Changing a nanobody at its interface with a nucleotidyltransferase domain protein

The nanobody covered a mostly helical surface of its target, a polymerase beta nucleotidyltransferase domain-containing protein from Desulfurobacteriaceae. Charged and hydrophobic side chains lay together on the helices, beside a loop bearing a serine, a phenylalanine and an isoleucine. Every structure and effect described here was computed, not measured.

Target sequence: MPLDLSIDREKEERFLEELRRIVLDLLNGKDCKVFLFGSRARGDYRRSSDADIAVEGLSEEEFKRFKRSLDELVEESFIPFTVDVVDLSRASDSLKEVVLKEGIEWK

Starting nanobody: QVQLQESGGGLVQAGGSLRLSCAASGRTVTILQAAWFRQTPGKEREFVAAIFFSVDFTLYADSVKGRLTISRGNAKNTVSLQMNVLKPDDTAVYYCAALLLSSGRYGLYWGQGTQVTVSS

Predicted complex (target, then binder):
């Protein structure tokens, strides 16, 4: 699927908002927190950088199901970047510090 | 059961217009994203246009920009492709694809295609 490959911050923000809405829908009714982190949270991303998502408060099985569903959905989507999803509940202290420092709360 | 169905294809003179429609049917169906592709015999399917409903955003292939317009259809769960100033090179089978939410599940669906023939 050929998409415009030039960097356009407004387009990238539209795609990121689309991803946010998808994530919130998949986690509707779950008692959890969701953060955007990494380059898209900092604003120093490059064209086609991953979107880095951290989720806290799911059981291990709930997280695995969510990750599988999101990965499959993004693969079938017309969004032009990939997603990296981490389980903050089971993450290292250093990753938790990164999310605390730069994370943008989505849920 | 979820289905996509294209309509509105046909034979038209060069310089003319057609409006294609793509309808998603099924219980509790919502279109999240949709796109039109087209294919001529012996070539790979090519991207035409896409629409992202929730963020009100559209994209177009360079070859169709300014002539073709993707939009929400008038009926619920429909997508339209308005095709103006048609050229013989626009002759193809046009396919609708949509990322749908149906009964709490997302999925990518394809229509069976509708023929557009532009005569010189």
């Amino acid at each position: 699927m050929p998409l415009d490959l030039s960097i356009d911050r407004e387009k990238e923000e539209r795609f990121l908002e689309e991803l946010r809405r998808i994530v919130l829908d998949l986690l509707n009714g779950k008692d959890c927190k969701v953060f955007l982190f990494g380059s898209r949270a900092r604003g120093d991303y490059r064209r086609s950088s991953d979107a880095d998502i951290a989720v806290e408060g799911l059981s291990e099985e709930e997280f695995k199901r969510f990750k599988r569903s999101l990965d499959e959905l993004v693969e079938e989507s017309f969004i032009p970047f990939t997603v990296d999803v981490v389980d903050l509940s089971r993450a290292s202290d250093s990753l938790k510090e990164v999310v605390l420092k730069e994370g943008i709360e989505w849920k | 059961q979820v289905q996509l169905q294209e309509s509105g294809g046909g034979l038209v003179q060069a310089g003319g217009s057609l409006r294609l429609s793509c309808a998603a049917s099924g219980r509790t169906v919502t279109i999240l994203q949709a796109a039109w592709f087209r294919q001529t015999p012996g070539k790979e399917r090519e991207f035409v246009a896409a629409i992202f409903f929730s963020v009100d955003f559209t994209l177009y292939a360079d070859s169709v920009k300014g002539r073709l317009t993707i939009s929400r259809g008038n009926a619920k769960n429909t997508v339209s492709l308005q095709m103006n100033v048609l050229k013989p090179d626009d002759t193809a089978v046009y396919y609708c694809a949509a990322l749908l939410l149906s009964s709490g599940r997302y999925g990518l669906y394809w229509g069976q295609g509708t023929q557009v023939t532009v005569s010189s």

Residues are numbered sequentially along each chain, not by an antibody scheme. Each round made one change to the nanobody, starting from the best design so far.

1. L108A shortened a CDR3 leucine that lay against the target's Glu76 and Phe78. Predicted affinity was lower, and leucine stayed. Ala108 still touched Glu76 and hydrogen-bonded to it through its own backbone, while the binder's Leu99 gained contact with target Leu73. Alanine no longer reached Phe78, however, and that loss of hydrophobic packing probably outweighed the gains.

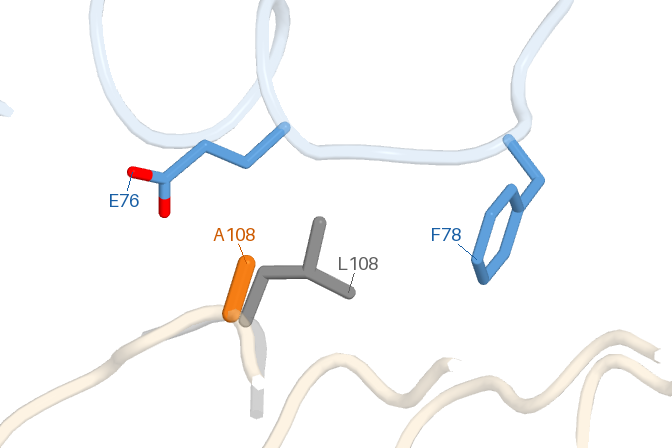
L108A beside target Glu76 and Phe78, with the old side chain gray, the new one orange and target residues blue. Here and below, any dashes link polar atoms that lie close in one sampled model; the description keeps to bonds found in a majority of the models.

2. F52R put arginine in place of a CDR2 phenylalanine that touched target Phe15, Glu18, Phe78 and Ile79. The variant had far lower predicted affinity and was discarded. It could not be placed reliably on the target. Although arginine might have paired with Glu18, the other neighbours were hydrophobic and probably made a poor setting for a charge.

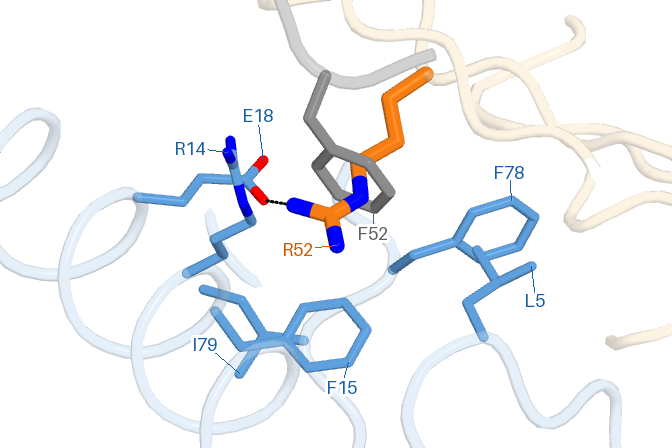
F52R with target residues including Phe15, Glu18, Phe78 and Ile79.

3. Y106L replaced a CDR3 tyrosine that hydrogen-bonded to target Asp25 and rested on Leu26 and Leu73. Predicted affinity fell sharply, so tyrosine was retained. Leu106 touched both target leucines but could not form the hydrogen bond. The missing hydroxyl, the missing ring or both may have been responsible, since this change removed them together.

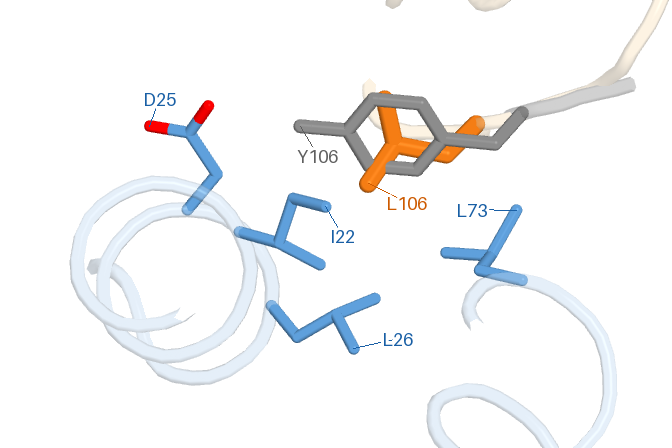
Y106L near target Ile22, Asp25, Leu26 and Leu73.

4. L99Y enlarged a CDR3 leucine that touched Ser77 in the target's loop. This gave far lower predicted affinity and was not kept. No dependable bound arrangement emerged, so contacts could not explain the result. A rigid aromatic ring may have been too bulky for the space beside the loop.

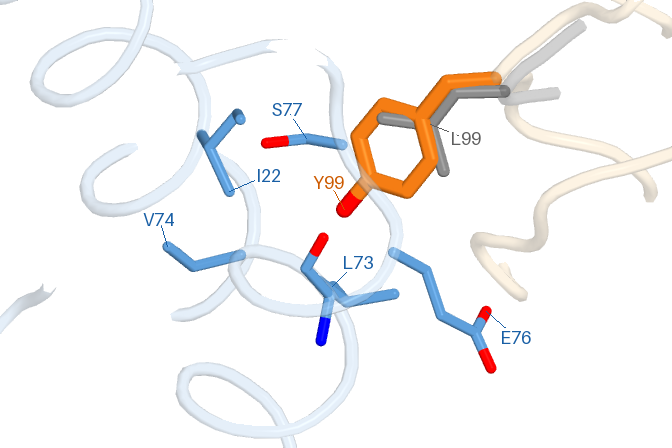
L99Y with target residues including Leu73, Glu76 and Ser77.

5. F53P introduced proline at a CDR2 position where phenylalanine made no consistent contact with the target. Predicted affinity was higher, and the change was carried forward. Pro53 had no lasting contact either, leaving the gain unexplained by direct interactions. Because proline restricts the backbone, it may have favored a loop shape that presented neighbouring residues well.

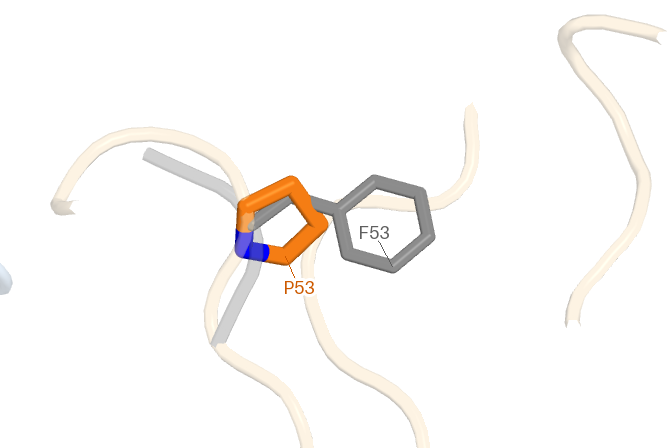
F53P, with no target residue close enough to be drawn.

6. A35M lengthened a CDR1 alanine that sat against target Phe78. Predicted affinity came out lower, and alanine remained. Met35 also touched Phe78, but the binder's framework residue Phe37 lost its own contact with that ring. The long side chain probably intruded on packing that was already in place.

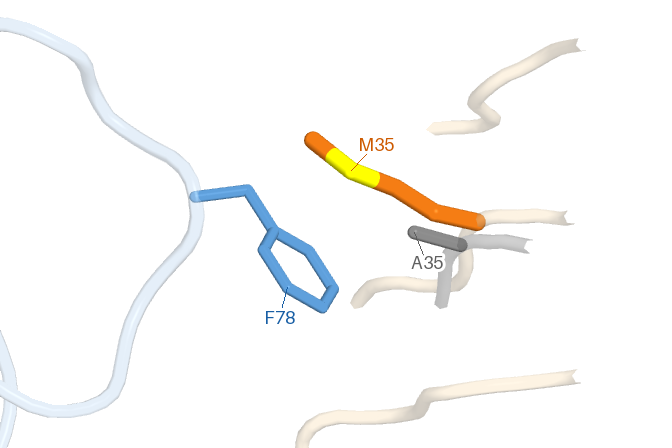
A35M next to target Phe78.

7. F57W enlarged a CDR2 aromatic residue lying against target Lys11, Arg14 and Phe15. With higher predicted affinity, this became the best design so far. Trp57 kept the same partners, and its broader ring probably covered Phe15 and the long lysine and arginine side chains more fully. Elsewhere, the binder's Val55 lost a backbone hydrogen bond to Arg14. Its Tyr106 left target Asp25 and Leu26, touched Glu72 and hydrogen-bonded to the backbones of Ser69 and Leu73. The Asp25 bond thus appeared dispensable.

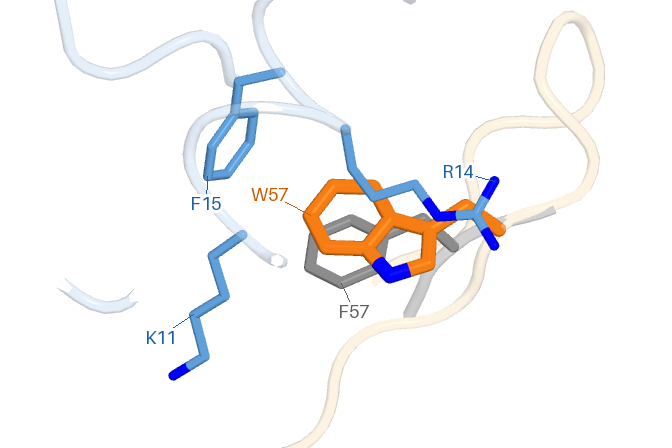
F57W beside target Lys11, Arg14 and Phe15.

8. S54D replaced a CDR2 serine that hydrogen-bonded to target Glu18 and touched Arg21. Predicted affinity was far lower, and serine stayed. Asp54 placed a negative charge close to that of Glu18, probably turning a favorable interaction into repulsion. The binder's Tyr106 also lost the contacts it had gained in the previous round.

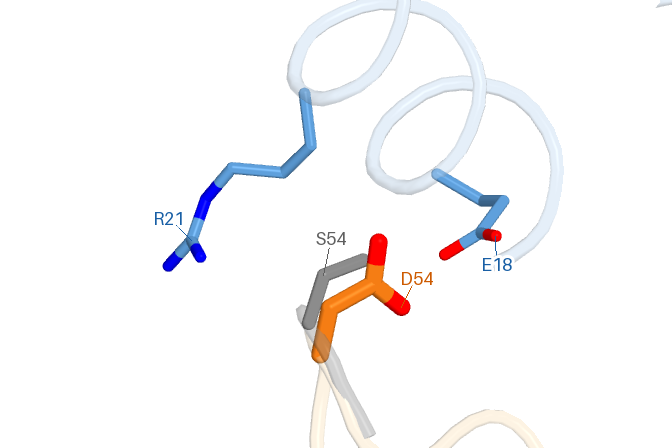
S54D with target Glu18 and Arg21.

9. L99K put lysine in place of the CDR3 leucine that now touched target Glu76 and Ser77. A large drop in predicted affinity followed, and leucine was kept. The variant's position on the target was uncertain. Despite the nearby glutamate, partly burying a charge may have been costly. Together with round 4, this suggested a preference for a moderately sized, nonpolar side chain.

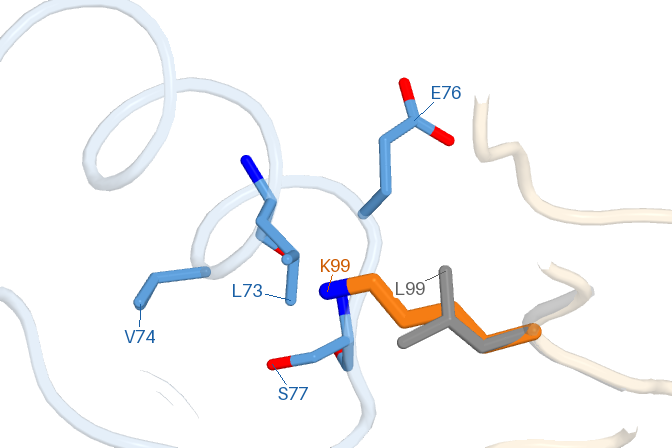
L99K laid onto the earlier design's pose, near target Leu73, Val74, Glu76 and Ser77.

10. V55I added a carbon to a CDR2 valine resting on target Glu17 and Glu18. Predicted affinity rose, and Ile55 joined Pro53 and Trp57 in the best design so far. Isoleucine touched both glutamates and reached target Arg21, while the backbones of Ile55 and neighbouring Asp56 hydrogen-bonded to target Arg14. Better packing along the carbon portions of these charged side chains may have seated CDR2 more closely. The gain came even though the binder's Tyr106 lost its bonds to the target backbone and its contact with Glu72.

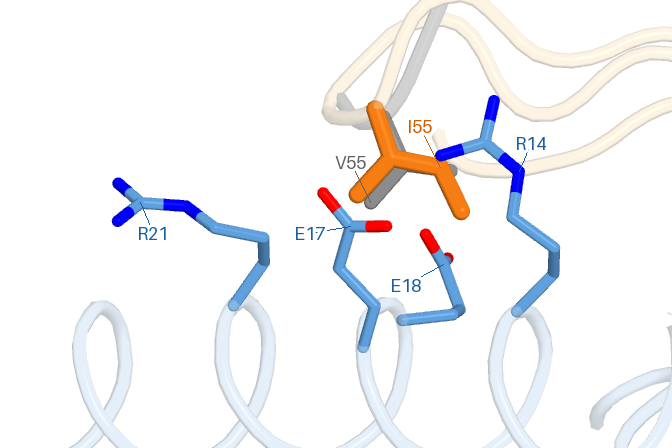
V55I beside target Arg14, Glu17, Glu18 and Arg21.

11. W57Y exchanged the tryptophan covering target Lys11, Arg14 and Phe15 for tyrosine. The result was lower predicted affinity, so tryptophan remained. Tyr57 touched only Arg14. The binder's Ile55 also lost contact with target Arg21, and its Asp56 lost the backbone bond to Arg14. The smaller, hydroxyl-bearing ring seemed less able to span this patch and support the adjoining loop.

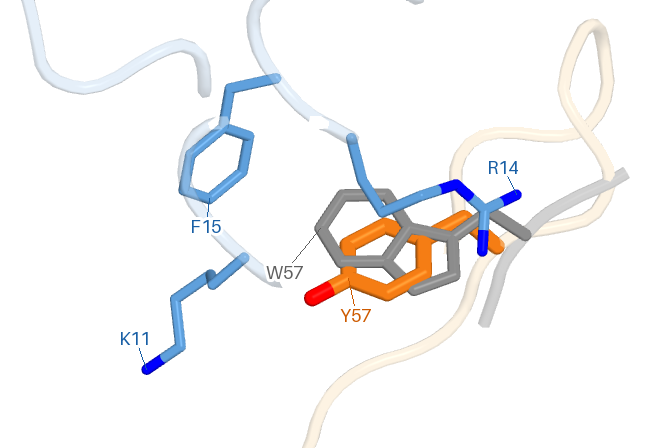
W57Y with target Lys11, Arg14 and Phe15.

12. A35V substituted valine for the alanine facing target Phe78. Predicted affinity was essentially unchanged, and the change was not adopted. Val35 touched Phe78 and also target Leu3, without displacing the binder's Phe37 from Phe78 as methionine had. The site apparently tolerated a little more bulk, but the extra contact brought no clear benefit.

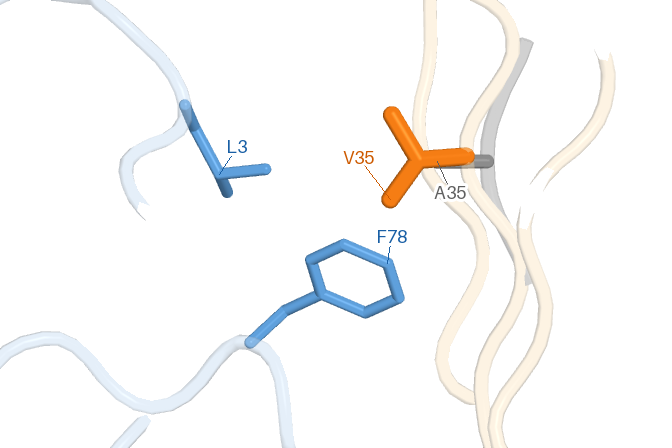
A35V near target Leu3 and Phe78.

13. Q33K replaced a CDR1 glutamine that lay against target Glu18, Ser77 and Phe78, hydrogen-bonding to Glu18 and to the Phe78 backbone. Predicted affinity dropped steeply, and glutamine was retained. The modelled complex was too uncertain to interpret. Lysine could in principle attract Glu18, but probably could not reproduce the geometry with which the neutral amide bridged helix and loop.

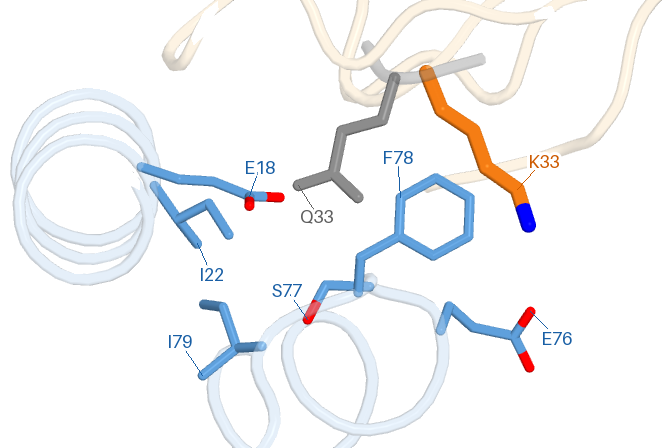
Q33K with target residues including Glu18, Ser77 and Phe78.

14. F52D put aspartate in place of the phenylalanine then touching target Phe15, Glu18 and Phe78. The variant was set aside with far lower predicted affinity. It had no reliable placement on the target. Since both charges had now fared poorly here, loss of aromatic packing was the likely common cause, perhaps compounded for aspartate by repulsion from Glu18.

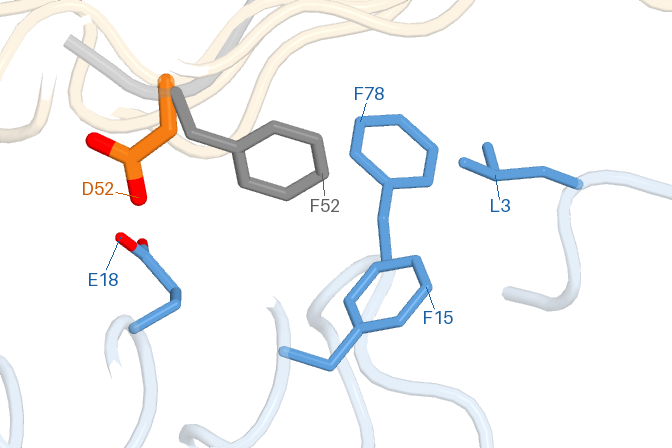
F52D laid onto the earlier design's pose, with target Leu3, Phe15, Glu18 and Phe78.

15. L59R replaced a CDR2 leucine that rested against target Lys11. Predicted affinity was much lower, and leucine stayed. No trustworthy set of new contacts emerged. Leucine can lie along a lysine's hydrocarbon chain, whereas arginine may have brought two positive charges too close together.

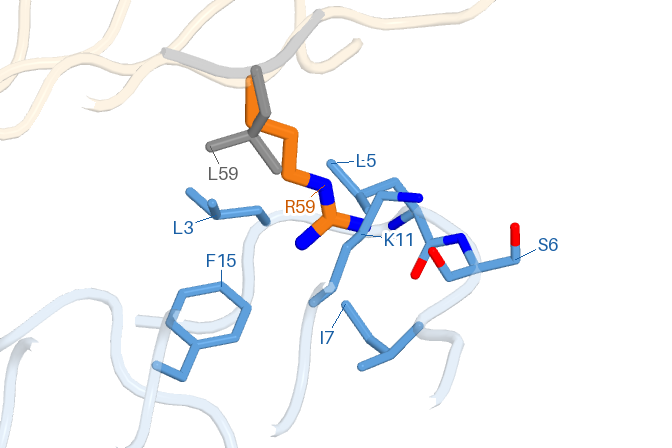
L59R laid onto the earlier design's pose, with target residues including Ile7, Lys11 and Phe15.

16. L108M exchanged the leucine that touched target Phe78, and whose backbone hydrogen-bonded to Glu76, for methionine. Predicted affinity stayed about level, so leucine was kept. Met108 preserved both interactions and reached target Ser77, while the binder's Gln33 lost contact with that serine. Taken with round 1, this suggested that a hydrophobic side chain long enough to reach Phe78 mattered more than its exact shape.

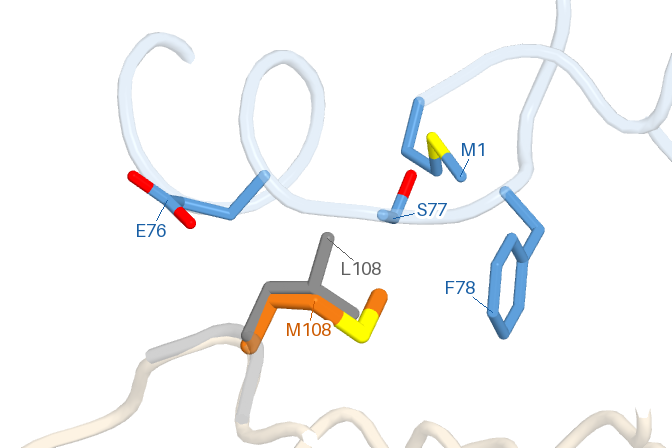
L108M beside target Met1, Glu76, Ser77 and Phe78.

The best design overall was F53P/V55I/F57W, with all its changes in CDR2. Its predicted affinity was far higher than that of the starting nanobody, and its interface was modelled with confidence.

Final nanobody: QVQLQESGGGLVQAGGSLRLSCAASGRTVTILQAAWFRQTPGKEREFVAAIFPSIDWTLYADSVKGRLTISRGNAKNTVSLQMNVLKPDDTAVYYCAALLLSSGRYGLYWGQGTQVTVSS

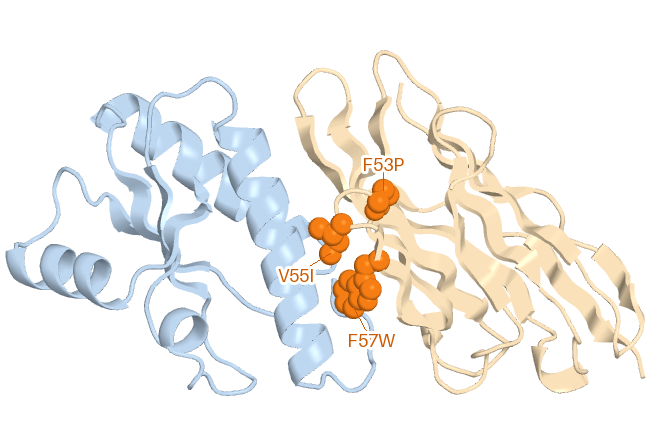
The whole final complex, with the target pale blue, the binder pale orange and side chains that differ from the start as orange spheres.

The predictions favored a binder that surrounded the target's Phe78 with hydrophobic side chains, here Ala35, Phe37, Phe52 and Leu108. Position 52 did best with its aromatic ring, position 35 with a small residue such as alanine or valine, and position 108 with leucine or methionine. Target Glu18 was best met by neutral hydrogen-bonding partners, the binder's Gln33 and Ser54.

Along the target helix from Lys11 to Arg21, the predictions favored broad nonpolar coverage by the binder's Ile55, Trp57 and Leu59, with Pro53 perhaps shaping the loop. In CDR3, they favored leucine at 99 over tyrosine or lysine, and tyrosine at 106 over leucine. They argued against a long side chain at 35, a very short one at 108 and tyrosine at 57. Above all, they disfavored the charges tried at 33, 52, 54, 59 and 99, each of which greatly lowered predicted affinity, even where the target offered an opposite charge nearby.